The nanobody covered a mostly beta-stranded surface near the N terminus of a cupin type-2 domain-containing protein from Desulfobacteraceae bacterium 4484_190.2, where hydrophobic side chains lay among charged ones. Nothing here was measured: every structure and every effect on binding is a prediction.

Target sequence: MSGFKVIKKKEARIFFEGKEMCREYVTTDKITFGTSRLFPGEEGAVDPGHSEAHEVFFVVRGKAVMTNENGLFVELEEGDALLVAENVPHKIINISSEITVLSWSCAPKP

Starting nanobody: EVQLQASGGGLVQPGGSLRLSCAASGITTNIDTMSWYRQAPGKQREVVATISSDGDTAYQDSVEGRFTISRDMAKNTVYLQMNSLKPEDTAVYFCNASRGKGGELQYWGQGTQVTVSS

Predicted complex (target, then binder):
Amino acid sequence: MSGFKVIKKKEARIFFEGKEMCREYVTTDKITFGTSRLFPGEEGAVDPGHSEAHEVFFVVRGKAVMTNENGLFVELEEGDALLVAENVPHKIINISSEITVLSWSCAPKP
Amino acid sequence: EVQLQASGGGLVQPGGSLRLSCAASGITTNIDTMSWYRQAPGKQREVVATISSDGDTAYQDSVEGRFTISRDMAKNTVYLQMNSLKPEDTAVYFCNASRGKGGELQYWGQGTQVTVSS
Repeated sequence: MSGFKVIKKKEARIFFEGKEMCREYVTTDKITFGTSRLFPGEEGAVDPGHSEAHEVFFVVRGKAVMTNENGLFVELEEGDALLVAENVPHKIINISSEITVLSWSCAPKP
Repeated sequence: EVQLQASGGGLVQPGGSLRLSCAASGITTNIDTMSWYRQAPGKQREVVATISSDGDTAYQDSVEGRFTISRDMAKNTVYLQMNSLKPEDTAVYFCNASRGKGGELQYWGQGTQVTVSS
């Protein structure tokens, strides 16, 4: 067995969370991985968080705000990473005039 | 329980059109995405078109401009209008309903065969 598995873009599962268009490439017991795209000014739906997993976001392109819907927000620029602890509600907002793309990963699978 | 009934496949010449339908029953309120996938023999299943509950759409590059996904909320039905069909569109087409990351809430319909040949 090769131990390498290539996942083509067209093989990823597409789903939406609000206006956030998500491509989920990997789902194993140990990890998930995908990408999200938001057009300027768009926002995703509130993710209630994951009781058994951490989630990391990485800004591939653009800028975003991550908010917990409770007055806390952090701004993320291209190249920034954000760790979201267990059970932290969150929502992404594209605050830029450009398309924002993030990658995300949960470990273990939520 | 959620059930998805896909129909509308058939044999068509290159350049022709087909309209696929996927009727959903037993849907609660937790499904936020419906999609069409396809699988040709010996190939991996691939996403063709996706529509959100708000009507936002996404398409595979090879079908954009030729295929249109739509839904009729009153009938709980999702459609795929396929125009300018090519032999490489030949596949079994499946509809899917899902919600959220990790794919825990996914439902698949039985496939419907689309064959494009002269």

Numbering runs sequentially along each chain rather than by an antibody scheme. In the starting model, the nanobody's framework met target Lys10 and Glu11, CDR1 and CDR2 lay over the stretch from Ile14 to Phe16, and CDR3 reached Arg13 and Glu55. Each mutant was built on, and compared with, the best design so far, called the template. All substitutions were in the nanobody.

D54L outperformed the starting design in silico and became the template. Asp54 in CDR2 had made no lasting contact, whereas leucine rested against target Gly18. Glycine leaves its backbone exposed, and a nonpolar side chain probably covered it more readily than a carboxylate could.

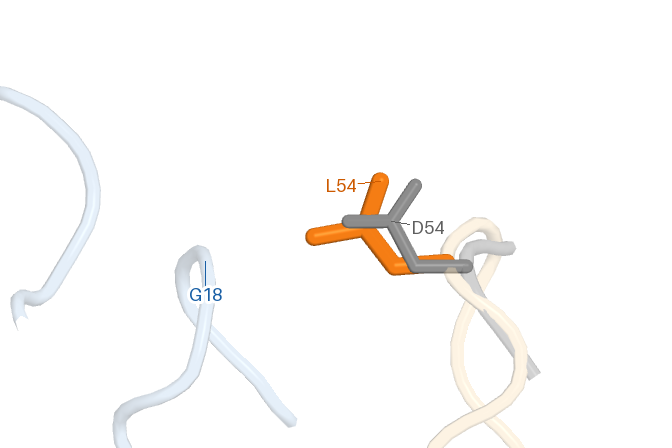
D54L beside target Gly18, with the old side chain in gray, the new one in orange and the target in blue. Here and below, any dashes link polar atoms that lie close in one sampled model; the text follows the consensus of the predictions, so the two can differ.

T50L+T57S+G102E+G103T ranked far lower and was dropped. In CDR2, Leu50 added target Phe15 to its neighbors, while Ser57 gave up a marginal contact. In CDR3, Thr103 only grazed the target, Glu102 lost the backbone hydrogen bond to target Glu24, and Ser98 lost its bond to target Arg13. These losses may have outweighed the extra packing and a new bond from nanobody Tyr37 to the target backbone.

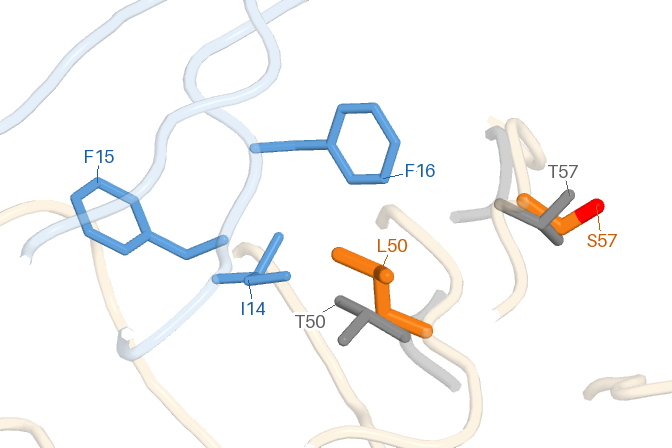
T50L and T57S with target Ile14, Phe15 and Phe16.

A58F strengthened predicted binding and was kept. The CDR2 alanine had hardly reached target Ile14, Phe16 and Met21, but the phenyl ring lay against Ile14, Met21 and Arg23, apparently covering a largely hydrophobic patch. Framework Tyr37 also gained a hydrogen bond to the backbone of target Ile14.

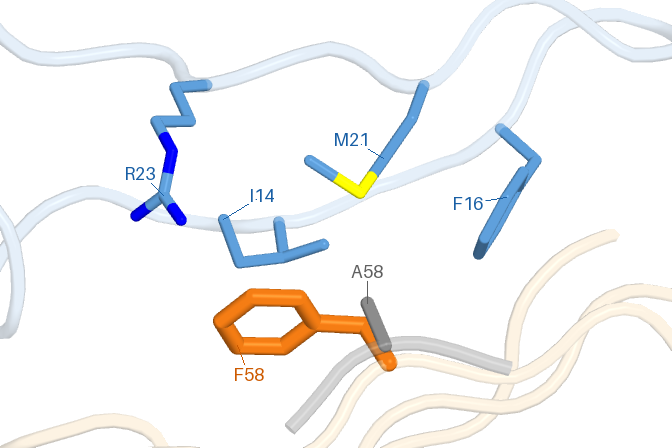
A58F with target Ile14, Phe16, Met21 and Arg23.

L105G left the ranking about level, so the template stood. The CDR3 leucine had no steady partner to lose. Glycine merely brushed target Arg13, against which nanobody Gln106 now settled.

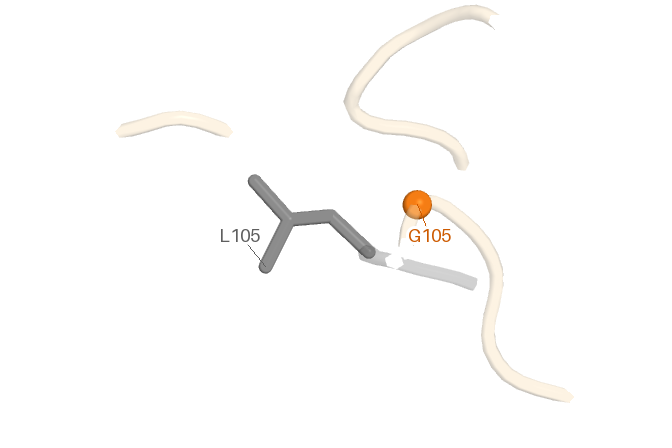
L105G, with no target residue near enough to draw.

D32N+T33S+S53N+E104A was more likely to bind, by the model, and all four substitutions were carried forward. In CDR1, Asn32 turned a glancing contact with target Phe16 into packing and a hydrogen bond to its backbone, while Ser33 kept threonine's contacts with Phe15 and Phe16. Asn53 and Ala104 had no steady partners. Nanobody Ser35 and Thr50 now bonded to the backbone of target Ile14, and Ser98 met Phe15. A closer fit along this strand was a plausible cause, though no single substitution could be credited.

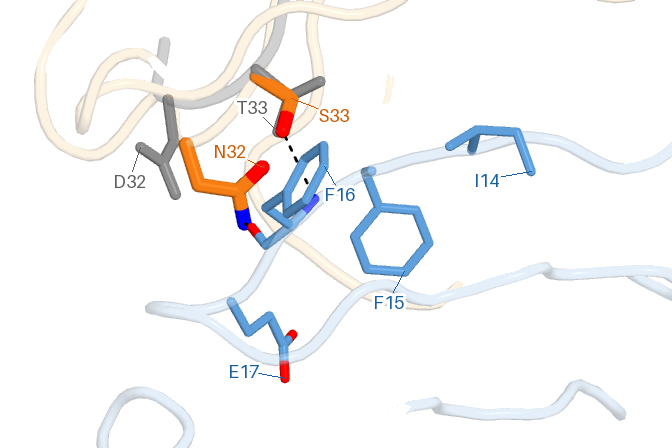
T33S and D32N along target Ile14, Phe15, Phe16 and Glu17.

N96S+G103A+L105G ranked higher and became the template. These CDR3 positions made faint contacts at most, before and after, although nanobody Lys101 gained packing against target Pro110. The loop may have sat differently, but the contacts did not show which substitution mattered, and L105G alone had been neutral on the earlier template.

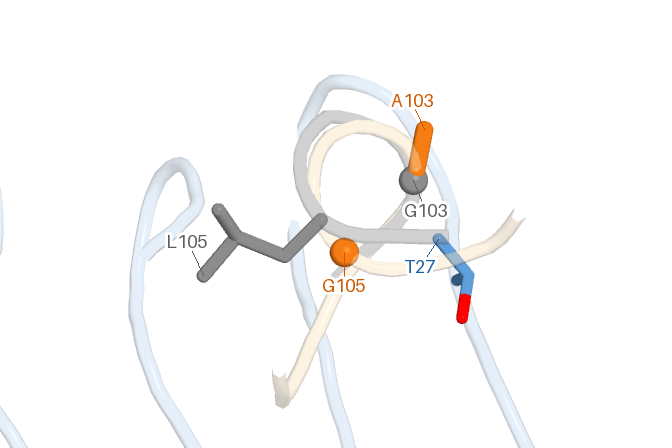
G103A and L105G, with target Thr27.

A103L made no appreciable difference in silico and was not adopted. Leucine lay against target Thr27, which alanine had only skimmed, but this added contact seemed to be worth little.

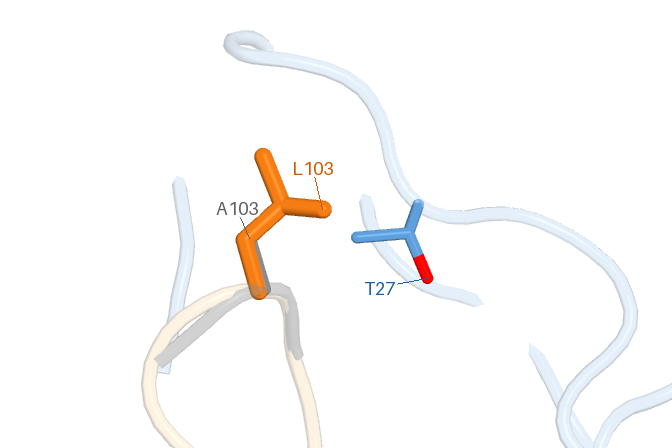
A103L beside target Thr27.

With A103S, predicted binding was likewise unchanged, and alanine stayed. Serine skimmed target Thr27 in the same way, suggesting a peripheral site that accepted small, bulky or polar residues.

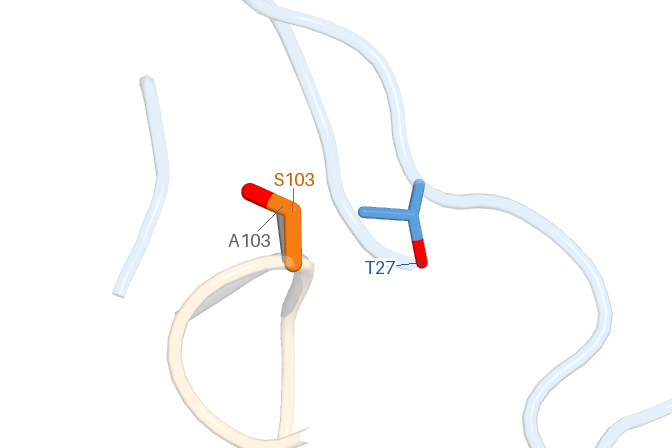
A103S beside target Thr27.

S52V+L54F+K101R underperformed by a wide margin in silico and was discarded. The model could not place it reliably, so its contacts were unknown. In the template, Ser52 had met target Phe16, and Leu54 had covered Gly18 and Lys19. Lys101 had lain against target Phe15, Trp104 and Pro110 while forming a salt bridge with Glu55. Arginine's broader tip may have fitted that site poorly, but either CDR2 substitution could also have been responsible.

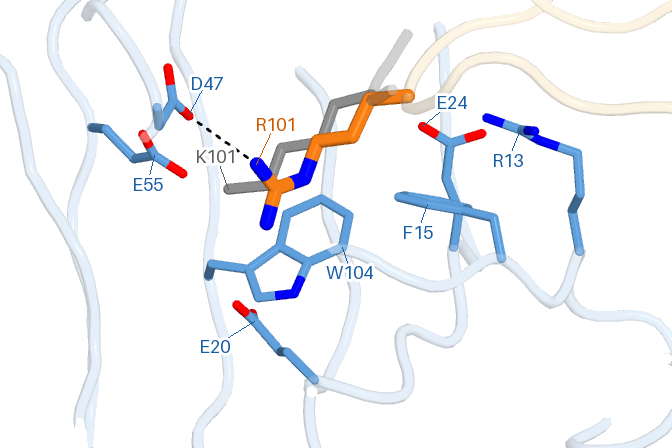
K101R among target residues including Phe15, Asp47, Glu55 and Trp104.

Predicted binding was much weaker for S33G+S35T+D56E, which was set aside. Gly33 lost its hold on target Phe15 and Phe16, and both Thr35 and Tyr37 lacked the template's hydrogen bonds to the backbone of target Ile14. Glu56 preserved the salt bridge to target Lys19 but came near the like charge of target Glu42. Both the looser strand and that repulsion could have contributed.

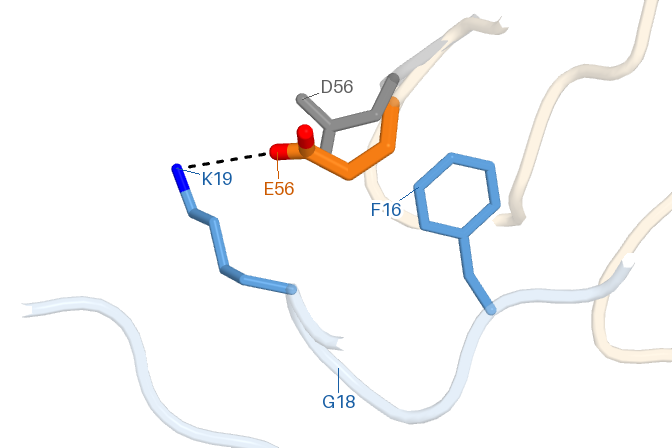
D56E with target Phe16, Gly18 and Lys19.

S33L+S52A+G105S was expected to hurt badly, and the template was retained. Leu33 only grazed target Phe15 and Phe16, Ala52 lost Phe16, and Ser105 had no steady partner. Nanobody Asn32 also let go of Phe16. A new salt bridge from Lys101 to target Asp47 apparently could not make up for the weakened grip on the aromatic pair.

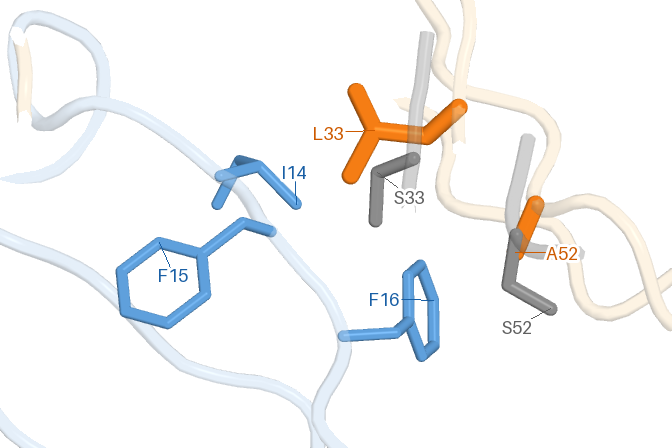
S33L and S52A with target Ile14, Phe15 and Phe16.

T57L ranked about the same and was not kept. Both side chains made only marginal contact with target Phe16, so the added hydrophobic bulk in CDR2 seemingly found nothing to cover.

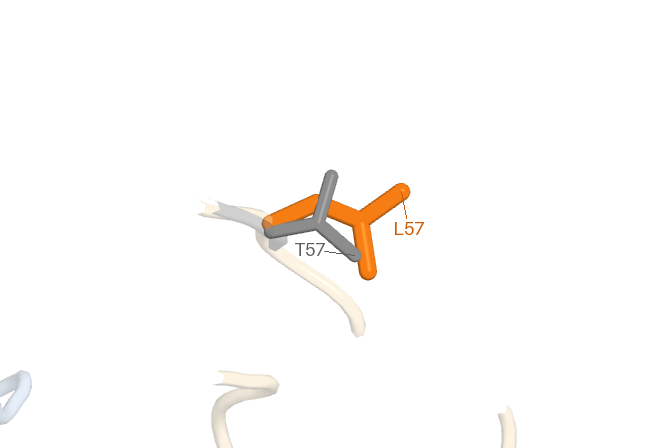
T57L, with no target residue within drawing range.

By the model, S35G+S52R+G100A was far less likely to bind, and it was rejected. No dependable pose emerged. The substitutions altered residues that had engaged the backbone of target Ile14, the ring of Phe16 and the side chain of Arg13, respectively, and their effects could not be separated.

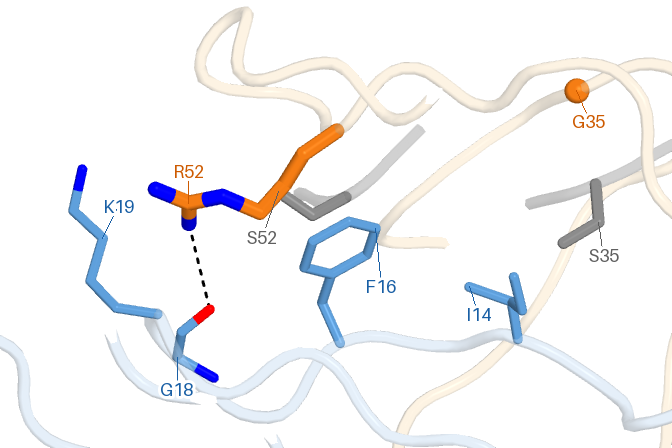
S52R and S35G with target Ile14, Phe16, Gly18 and Lys19.

S35D+G100D+G105V also ranked far below the template and went no further. Asp35 lost the hydrogen bond to the backbone of target Ile14, Asp100 lost the bond to target Arg13, and Val105 remained marginal. Nanobody Asn32 and Ser33 shed contacts with the two target phenylalanines, suggesting that the disturbance spread along the strand.

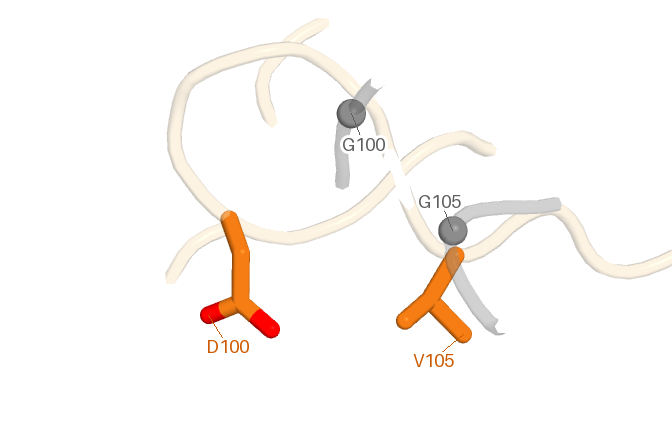
G100D and G105V, with the old binder laid onto the new pose and no target residue close enough to draw.

D56L+F58Q+S98L greatly weakened predicted binding and was not carried forward. Leu56 still lay against target Phe16 and Lys19 but could not form the salt bridge. Gln58 traded packing on target Arg23 for a hydrogen bond to target Arg37, and Leu98 could not bond to target Arg13. Nanobody Asn32 and Ser33 also lost contacts, leaving several possible causes.

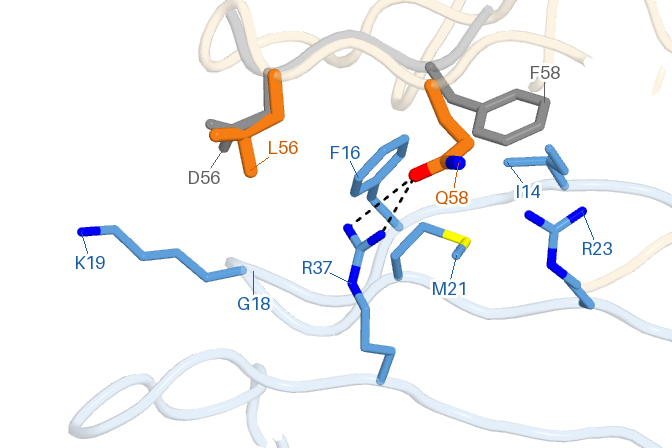
F58Q and D56L with target residues including Ile14, Phe16, Lys19, Met21, Arg23 and Arg37.

G100E underperformed the template in silico, so glycine stayed. The backbone hydrogen bond to target Arg13 survived, but nanobody Asn32 lost packing on target Phe16, and Lys101 on target Pro110. Every mutant with a side chain at position 100 had ranked lower, which hinted that CDR3 needed glycine's small size or flexibility, although only this one isolated the position.

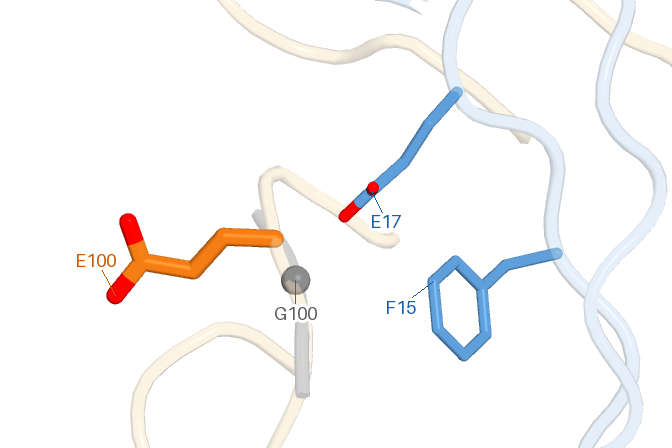
G100E near target Phe15 and Glu17.

N32S had no clear predicted effect and was not adopted. Serine kept the hydrogen bond to the backbone of target Phe16 without packing against that residue. Nanobody Phe58 and Lys101 also lost some packing, at little apparent cost. The hydrogen bond may have been the more useful part of asparagine's role.

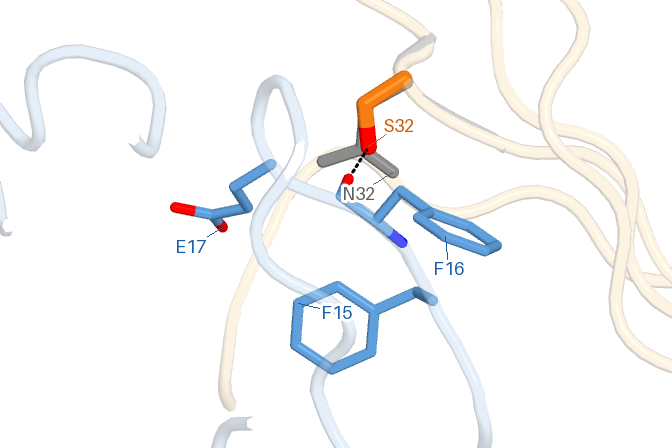
N32S with target Phe15, Phe16 and Glu17.

The best design overall carried D32N+T33S+S53N+D54L+A58F+N96S+G103A+E104A+L105G. It ranked far higher than the start, and its interface was predicted with confidence.

Final nanobody: EVQLQASGGGLVQPGGSLRLSCAASGITTNINSMSWYRQAPGKQREVVATISNLGDTFYQDSVEGRFTISRDMAKNTVYLQMNSLKPEDTAVYFCSASRGKGAAGQYWGQGTQVTVSS

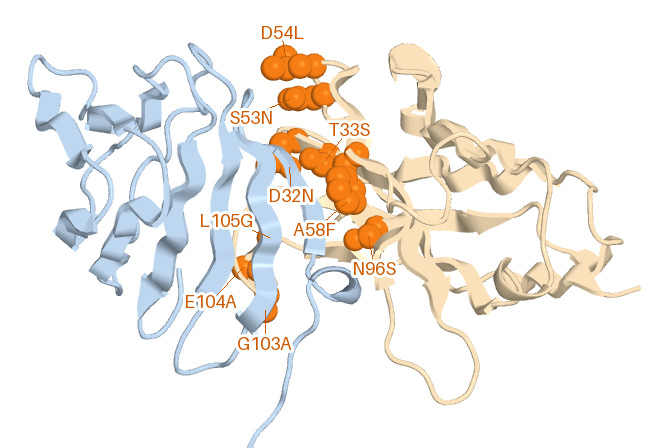
The final complex, with the target in pale blue, the nanobody in pale orange and side chains that differ from the start as orange spheres.

The predictions favored a binder that fitted closely along the target strand from Arg13 to Phe16. Compact polar residues at nanobody positions 32, 33, 35 and 50, together with Tyr37, hydrogen-bonded to its backbone, while Ser52 met target Phe16. The best isolated evidence supported nonpolar side chains in CDR2: leucine at 54 over target Gly18, and phenylalanine at 58 over target Ile14, Met21 and Arg23.

Around this core, the favored design kept salt bridges from nanobody Glu46 to target Lys10, Asp56 to Lys19 and Lys101 to Glu55, with framework Val47 pairing with the Lys10 backbone. Ser98 and Gly100 bonded to target Arg13, and Gly102 to target Glu24. Positions 57, 103 and 105 tolerated the single substitutions tried, without predicted gain. The predictions argued against glutamate at 100 and, less firmly because the substitutions came in groups, against replacing the serines at 33, 35, 52 and 98, or disturbing Asp56, Lys101 and Gly102.